The target surface covered by this binder consisted mostly of loops, with some helical residues and a little strand. It presented several arginines, a tryptophan beside a methionine, and a stretch of amide and acidic side chains. The target was a PPM-type phosphatase domain-containing protein from Streptomycetaceae, possibly a single domain of it.

Target sequence: MGIDLQLHDSRPHWPSRRSTRRPTLVRESHKHGEALAQLIAKLPSNTSGKLWMVDPYNDTVFNEQEAEAALREIPDLLDRCTDDSQAEAVRDLTAFLEDCATTPGSYLVFVGD

The binder, an 89-residue miniprotein, faced this surface with four strands.

Starting sequence: GEAELEARVKELAQPEKEKFLAEARASGKQTAAGFVEIEFEFEGRELYLEQELSLKFAPDGTAALFISYKVFNEDDEVVFYLDELMVVN

Predicted complex (target, then binder):
Amino acid sequence: MGIDLQLHDSRPHWPSRRSTRRPTLVRESHKHGEALAQLIAKLPSNTSGKLWMVDPYNDTVFNEQEAEAALREIPDLLDRCTDDSQAEAVRDLTAFLEDCATTPGSYLVFVGD
Amino acid sequence: GEAELEARVKELAQPEKEKFLAEARASGKQTAAGFVEIEFEFEGRELYLEQELSLKFAPDGTAALFISYKVFNEDDEVVFYLDELMVVN
Repeated sequence: MGIDLQLHDSRPHWPSRRSTRRPTLVRESHKHGEALAQLIAKLPSNTSGKLWMVDPYNDTVFNEQEAEAALREIPDLLDRCTDDSQAEAVRDLTAFLEDCATTPGSYLVFVGD
Repeated sequence: GEAELEARVKELAQPEKEKFLAEARASGKQTAAGFVEIEFEFEGRELYLEQELSLKFAPDGTAALFISYKVFNEDDEVVFYLDELMVVN
């Protein structure tokens, strides 16, 4: 039905040398999932971009470098909004991307349906 | 130096990149994600490469492949990182 957002303080779902503890969920957003999914589903192919790569039917994980790359796509995503609900979803996503891009070791999870 | 470290990282990562792409193509899915950890020695130091991969196929059969490389020392400090976003066939 939608794409929810979760910010984790370490790599979720993968063991690693540095994953000696479970990742902590730092922030979560469920309110805008349907609007975000609508926007993502309408994105044209963009082999130079990140947001196009988000899978609305599975989990997609961005590290801080991917989040920084995705931030450069936000103006285009805002231009594609058709109502205030979508614009609000983009602002919410932007805040998560900014938090991830500026927090070393954090991961942003797009939780698909 | 840093240039030599980058070259070593890409050399170590290449087989895993090829394996990831082959598995993604065989899966029949539109997207794929992977995570690889490689321990290696460089200039007398024990280092750890984390390689994150993600891929999505475009309708024309090409794919966007994103690779993130992070290298950590034994104290878990990042000593090198790089990302690549490329098109593959």

All structures and binding effects described here were computed, not measured. Each mutant was compared with its parent, the best binder up to that point.

In the starting binder, L55I was predicted to reduce binding sharply. Leu55, on the second strand, had only grazed the target's Met53, yet the mutant could not be placed reliably on the target. So slight a contact did not explain the loss.

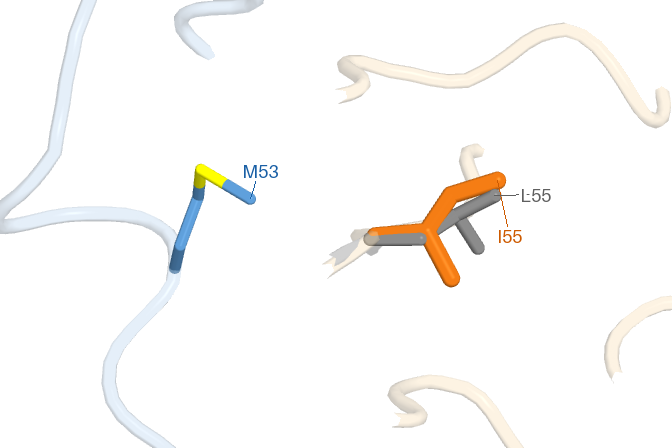
L55I overlaid on the parent's pose near target Met53, with the old side chain gray, the new one orange and target residues blue. Throughout, dashed lines are the polar contacts of just the one model drawn; the text counts only contacts that most of the models share.

With E52D, the modelled interaction was disfavoured. Glu52, also on the second strand, had formed a salt bridge to the target's Arg11 and a hydrogen bond to its Tyr107, packing against both, though it lay near the like charge of target Glu66. Aspartate, one methylene shorter, kept only the salt bridge, suggesting that reach mattered as well as charge.

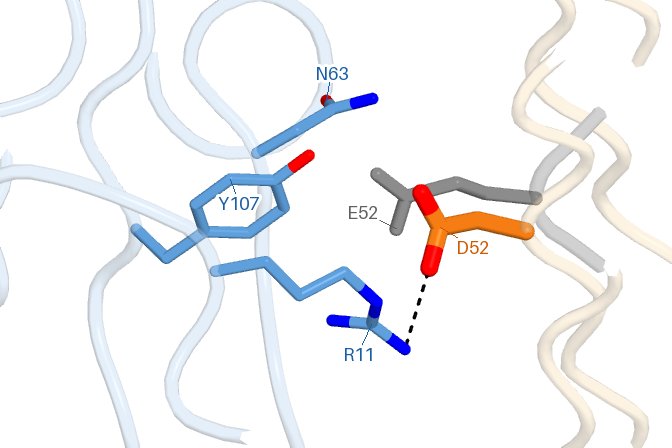
E52D with target Arg11, Asn63 and Tyr107.

The pair D76A and D83M underperformed the parent in predicted binding. The binder's loop residue Asp76 had paired with target Arg17 and rested against Arg18, while its fourth-strand Asp83 had met target Gln65. No dependable complex emerged. Losing the salt bridge may have hurt, but the two mutations' effects could not be separated.

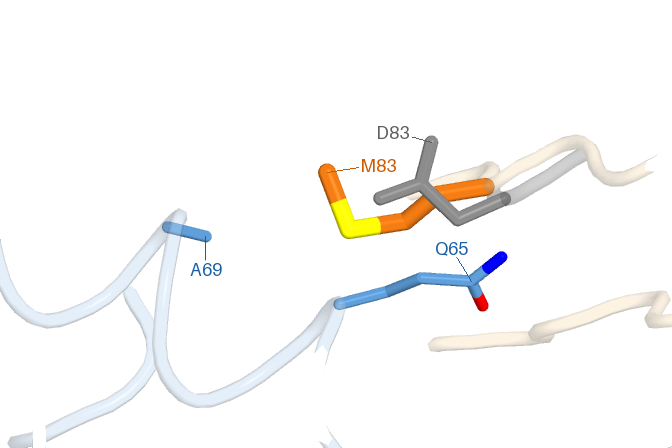
D83M with target Gln65 and Ala69.

In this binder, E52Y lowered predicted binding. Tyrosine exchanged the glutamate's contacts with target Arg11 and Tyr107 for a hydrogen bond to the backbone of target Val61. A large neutral ring apparently made a poor substitute for a carboxylate beside an arginine.

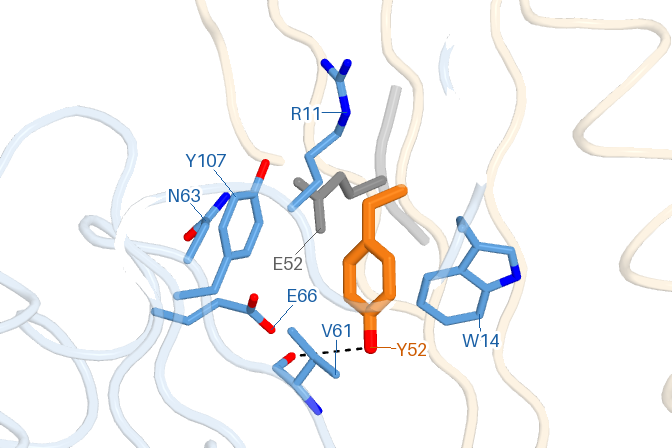
E52Y with target residues including Arg11, Val61 and Tyr107.

Under F72Q, the computed interaction was strongly disfavoured. Phe72, on the third strand, had lain against target Arg18, and with glutamine the binding arrangement became uncertain. An aromatic face offers arginine a broad, flat surface that a flexible amide probably could not replace.

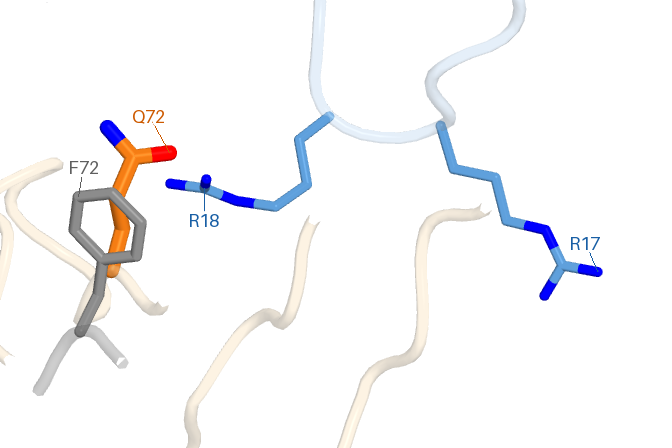
F72Q with target Arg17 and Arg18.

L85N fell far below the parent in the predictions. Leu85, on the fourth strand, had covered target Ser48 and Gly49. The mutant gave no trustworthy complex, so lost nonpolar packing in this parent was only a possible explanation.

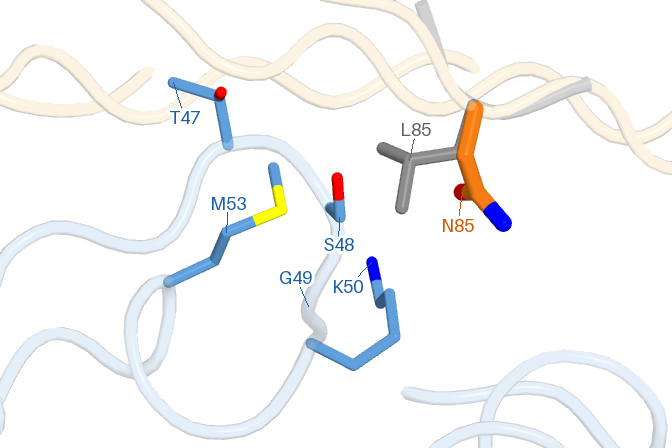
L85N overlaid on the parent's pose near target Thr47, Ser48 and Gly49.

Together, F35D and K56I were predicted to weaken binding greatly. Phe35, on the first strand, had rested against target Arg11 and Ser16. Lys56, on the second, had lain along target Trp52 and Met53 and hydrogen-bonded to the tryptophan's backbone. The mutant had no reliable placement, and removing either the ring or the amine could have been responsible.

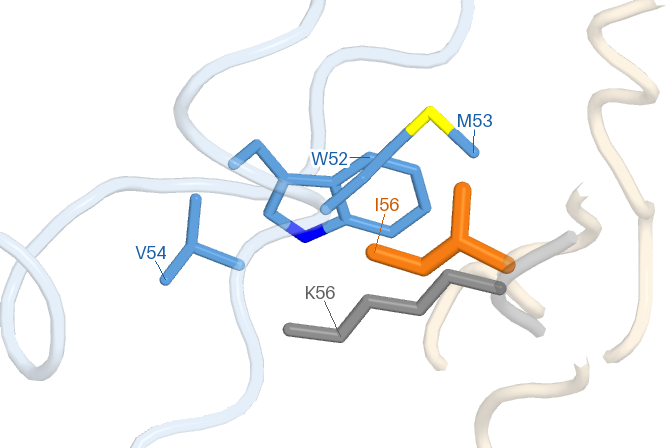
K56I overlaid on the parent's pose near target Trp52, Met53 and Val54.

With K56Y, the modelled interaction was strongly disfavoured, and again no convincing complex formed. Lysine offers a slender hydrocarbon stem for packing and a charged tip for hydrogen bonding. A rigid ring presumably could not do both jobs beside target Trp52 and Met53.

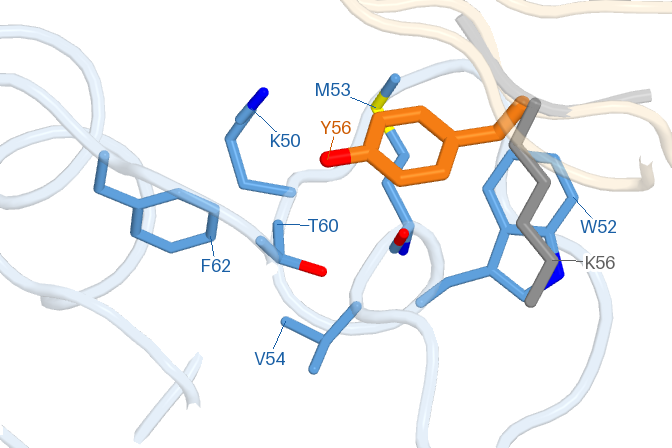
K56Y overlaid on the parent's pose near target residues including Trp52, Met53 and Phe62.

E39D far outperformed the parent in predicted binding. Glu39, on the first strand, had made no lasting target contact, whereas aspartate formed a salt bridge with target Arg17. The shorter side chain probably held the same charge in a more useful place. Elsewhere, binder Tyr48 gained contact with target Arg18 and binder Glu52 with target Asn63, while binder Thr31 let go of target Asp55. This mutant became the parent.

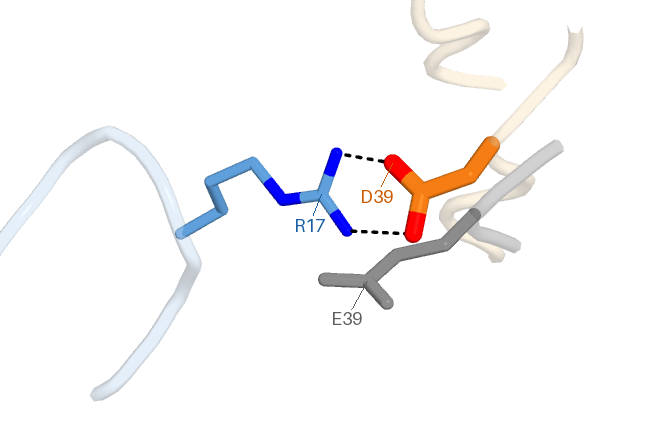
E39D with target Arg17.

In the new parent, F66W with Y81A reduced predicted binding. Phe66, on the third strand, had nestled among target Lys50, Met53, Glu66 and Ala69, and tryptophan lost the Met53 contact. Binder position 81, on the fourth strand, only brushed target Gln65 before and after. The larger ring may have fitted less well, although it was not tested alone.

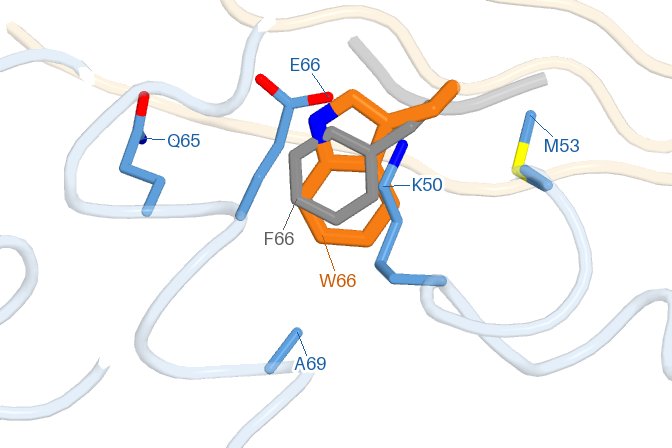
F66W with target Lys50, Met53, Gln65, Glu66 and Ala69.

Under D83L with L85N, the computed interaction was favoured. Leu83 kept the aspartate's contact with target Gln65 and also reached target Glu66. Asn85 stayed against target Ser48 and hydrogen-bonded to the backbone of target Thr47, while binder Phe66 gained packing against target Ser48 and Gly49. Removing a negative charge near a glutamate may have helped. L85N alone had fared badly, so its effect apparently depended on Leu83, Asp39 or both. Both mutations were carried forward.

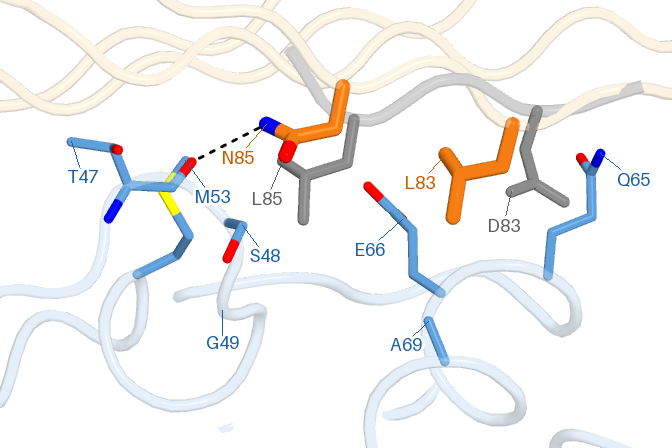
D83L and L85N with target residues including Thr47, Ser48, Gln65 and Glu66.

E52F ranked far below this parent in the predictions. The glutamate's salt bridge to target Arg11 and hydrogen bonds to target Asn63 and Tyr107 disappeared. The binder sat differently, with phenylalanine merely skimming target Asn58. That polar network had probably helped set the binder's orientation.

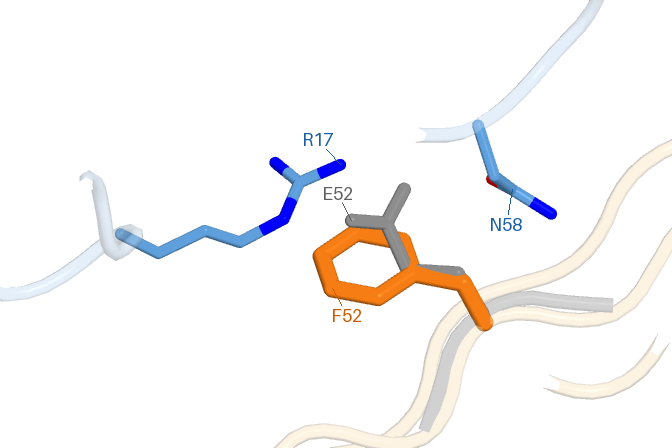
E52F with target Arg17 and Asn58, the parent overlaid on the mutant's pose.

In this binder, K56E was predicted to cut binding severely, and no credible arrangement was found. Glutamate reversed the charge and could not donate lysine's hydrogen bond to the backbone of target Trp52, a plausible cause of the loss.

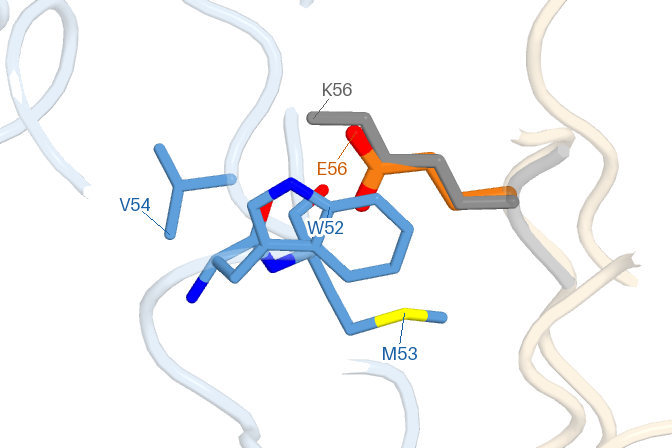
K56E overlaid on the parent's pose near target Trp52, Met53 and Val54.

With Y81A alone, the modelled interaction was favoured. In this parent Tyr81 had leaned on target Gln65, which alanine scarcely reached, so the contacts did not explain the gain. The result cast suspicion on F66W in the earlier pair, although the parents differed. Y81A was kept.

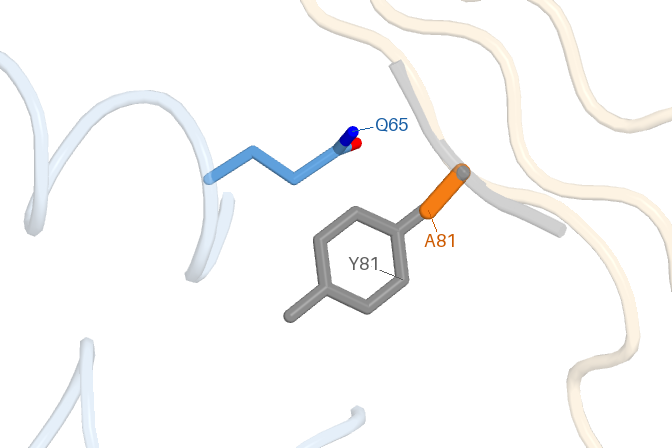
Y81A with target Gln65.

K56Y combined with P59K greatly underperformed the parent in predicted binding. Tyrosine preserved packing against target Trp52 and Met53 but lost the backbone hydrogen bond. In a binder loop, Pro59 had lightly touched target Ser45, and its replacement found no steady partner. The lost bond fitted the earlier results at position 56, though P59K may have contributed.

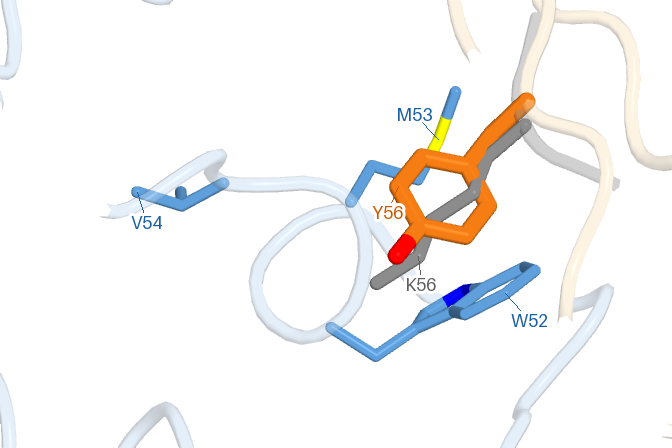
K56Y with target Trp52, Met53 and Val54.

In the same parent, S68H sharply reduced predicted binding. Ser68, on the third strand, had hydrogen-bonded to target Asn63 and Gln65. Histidine kept those bonds and added packing, but the backbone of binder Leu82 lost its bond to target Gln65, and binder Asn85 lost contact with target Ser48. The added bulk may have disturbed the neighbouring strand's fit.

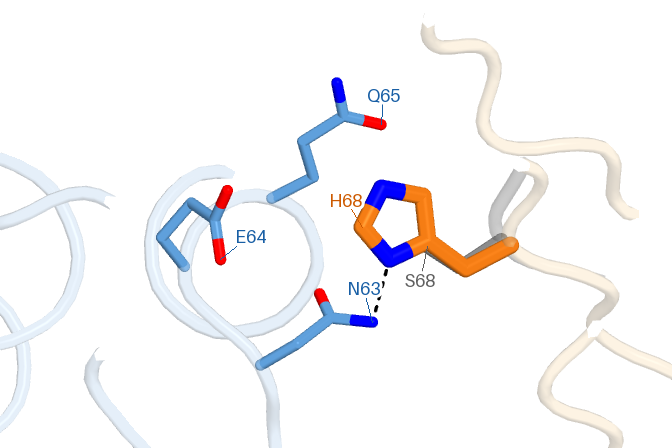
S68H with target Asn63, Glu64 and Gln65.

The best design carried E39D, Y81A, D83L and L85N. It was predicted to bind far better than the start, and its interface was modelled with confidence.

Final sequence: GEAELEARVKELAQPEKEKFLAEARASGKQTAAGFVEIDFEFEGRELYLEQELSLKFAPDGTAALFISYKVFNEDDEVVFALLENMVVN

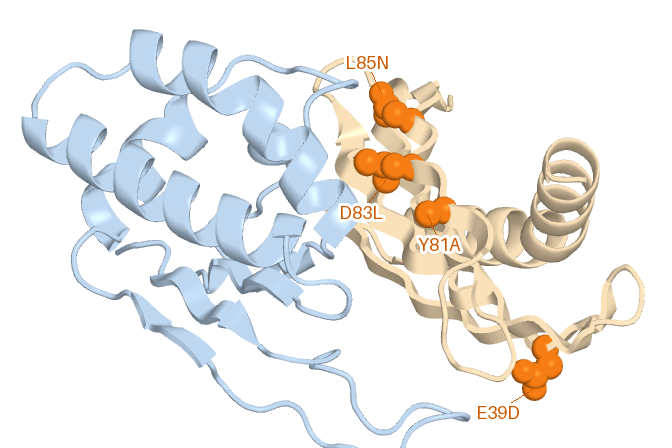
The final complex, with the target pale blue, the binder pale orange and side chains that differ from the start as orange spheres.

Around the target's arginines, the predictions favoured acids of particular lengths: aspartate at binder position 39 for Arg17, and glutamate at binder position 52 for Arg11, Asn63 and Tyr107. They favoured the binder's Lys56 against target Trp52 and Met53, and its small, polar Ser68 beside target Asn63 and Gln65. They supported keeping phenylalanine at binder position 72, although its contact was absent from the final interface, and at 35 and 66, where the evidence came from paired mutations. On the fourth strand they preferred Ala81, with Leu83 and Asn85 together. The changes to avoid, by these predictions, were shortening the binder's Glu52 or making it aromatic, replacing Lys56, enlarging Ser68, swapping Leu55 for isoleucine, pairing D76A with D83M, and introducing Asn85 on its own.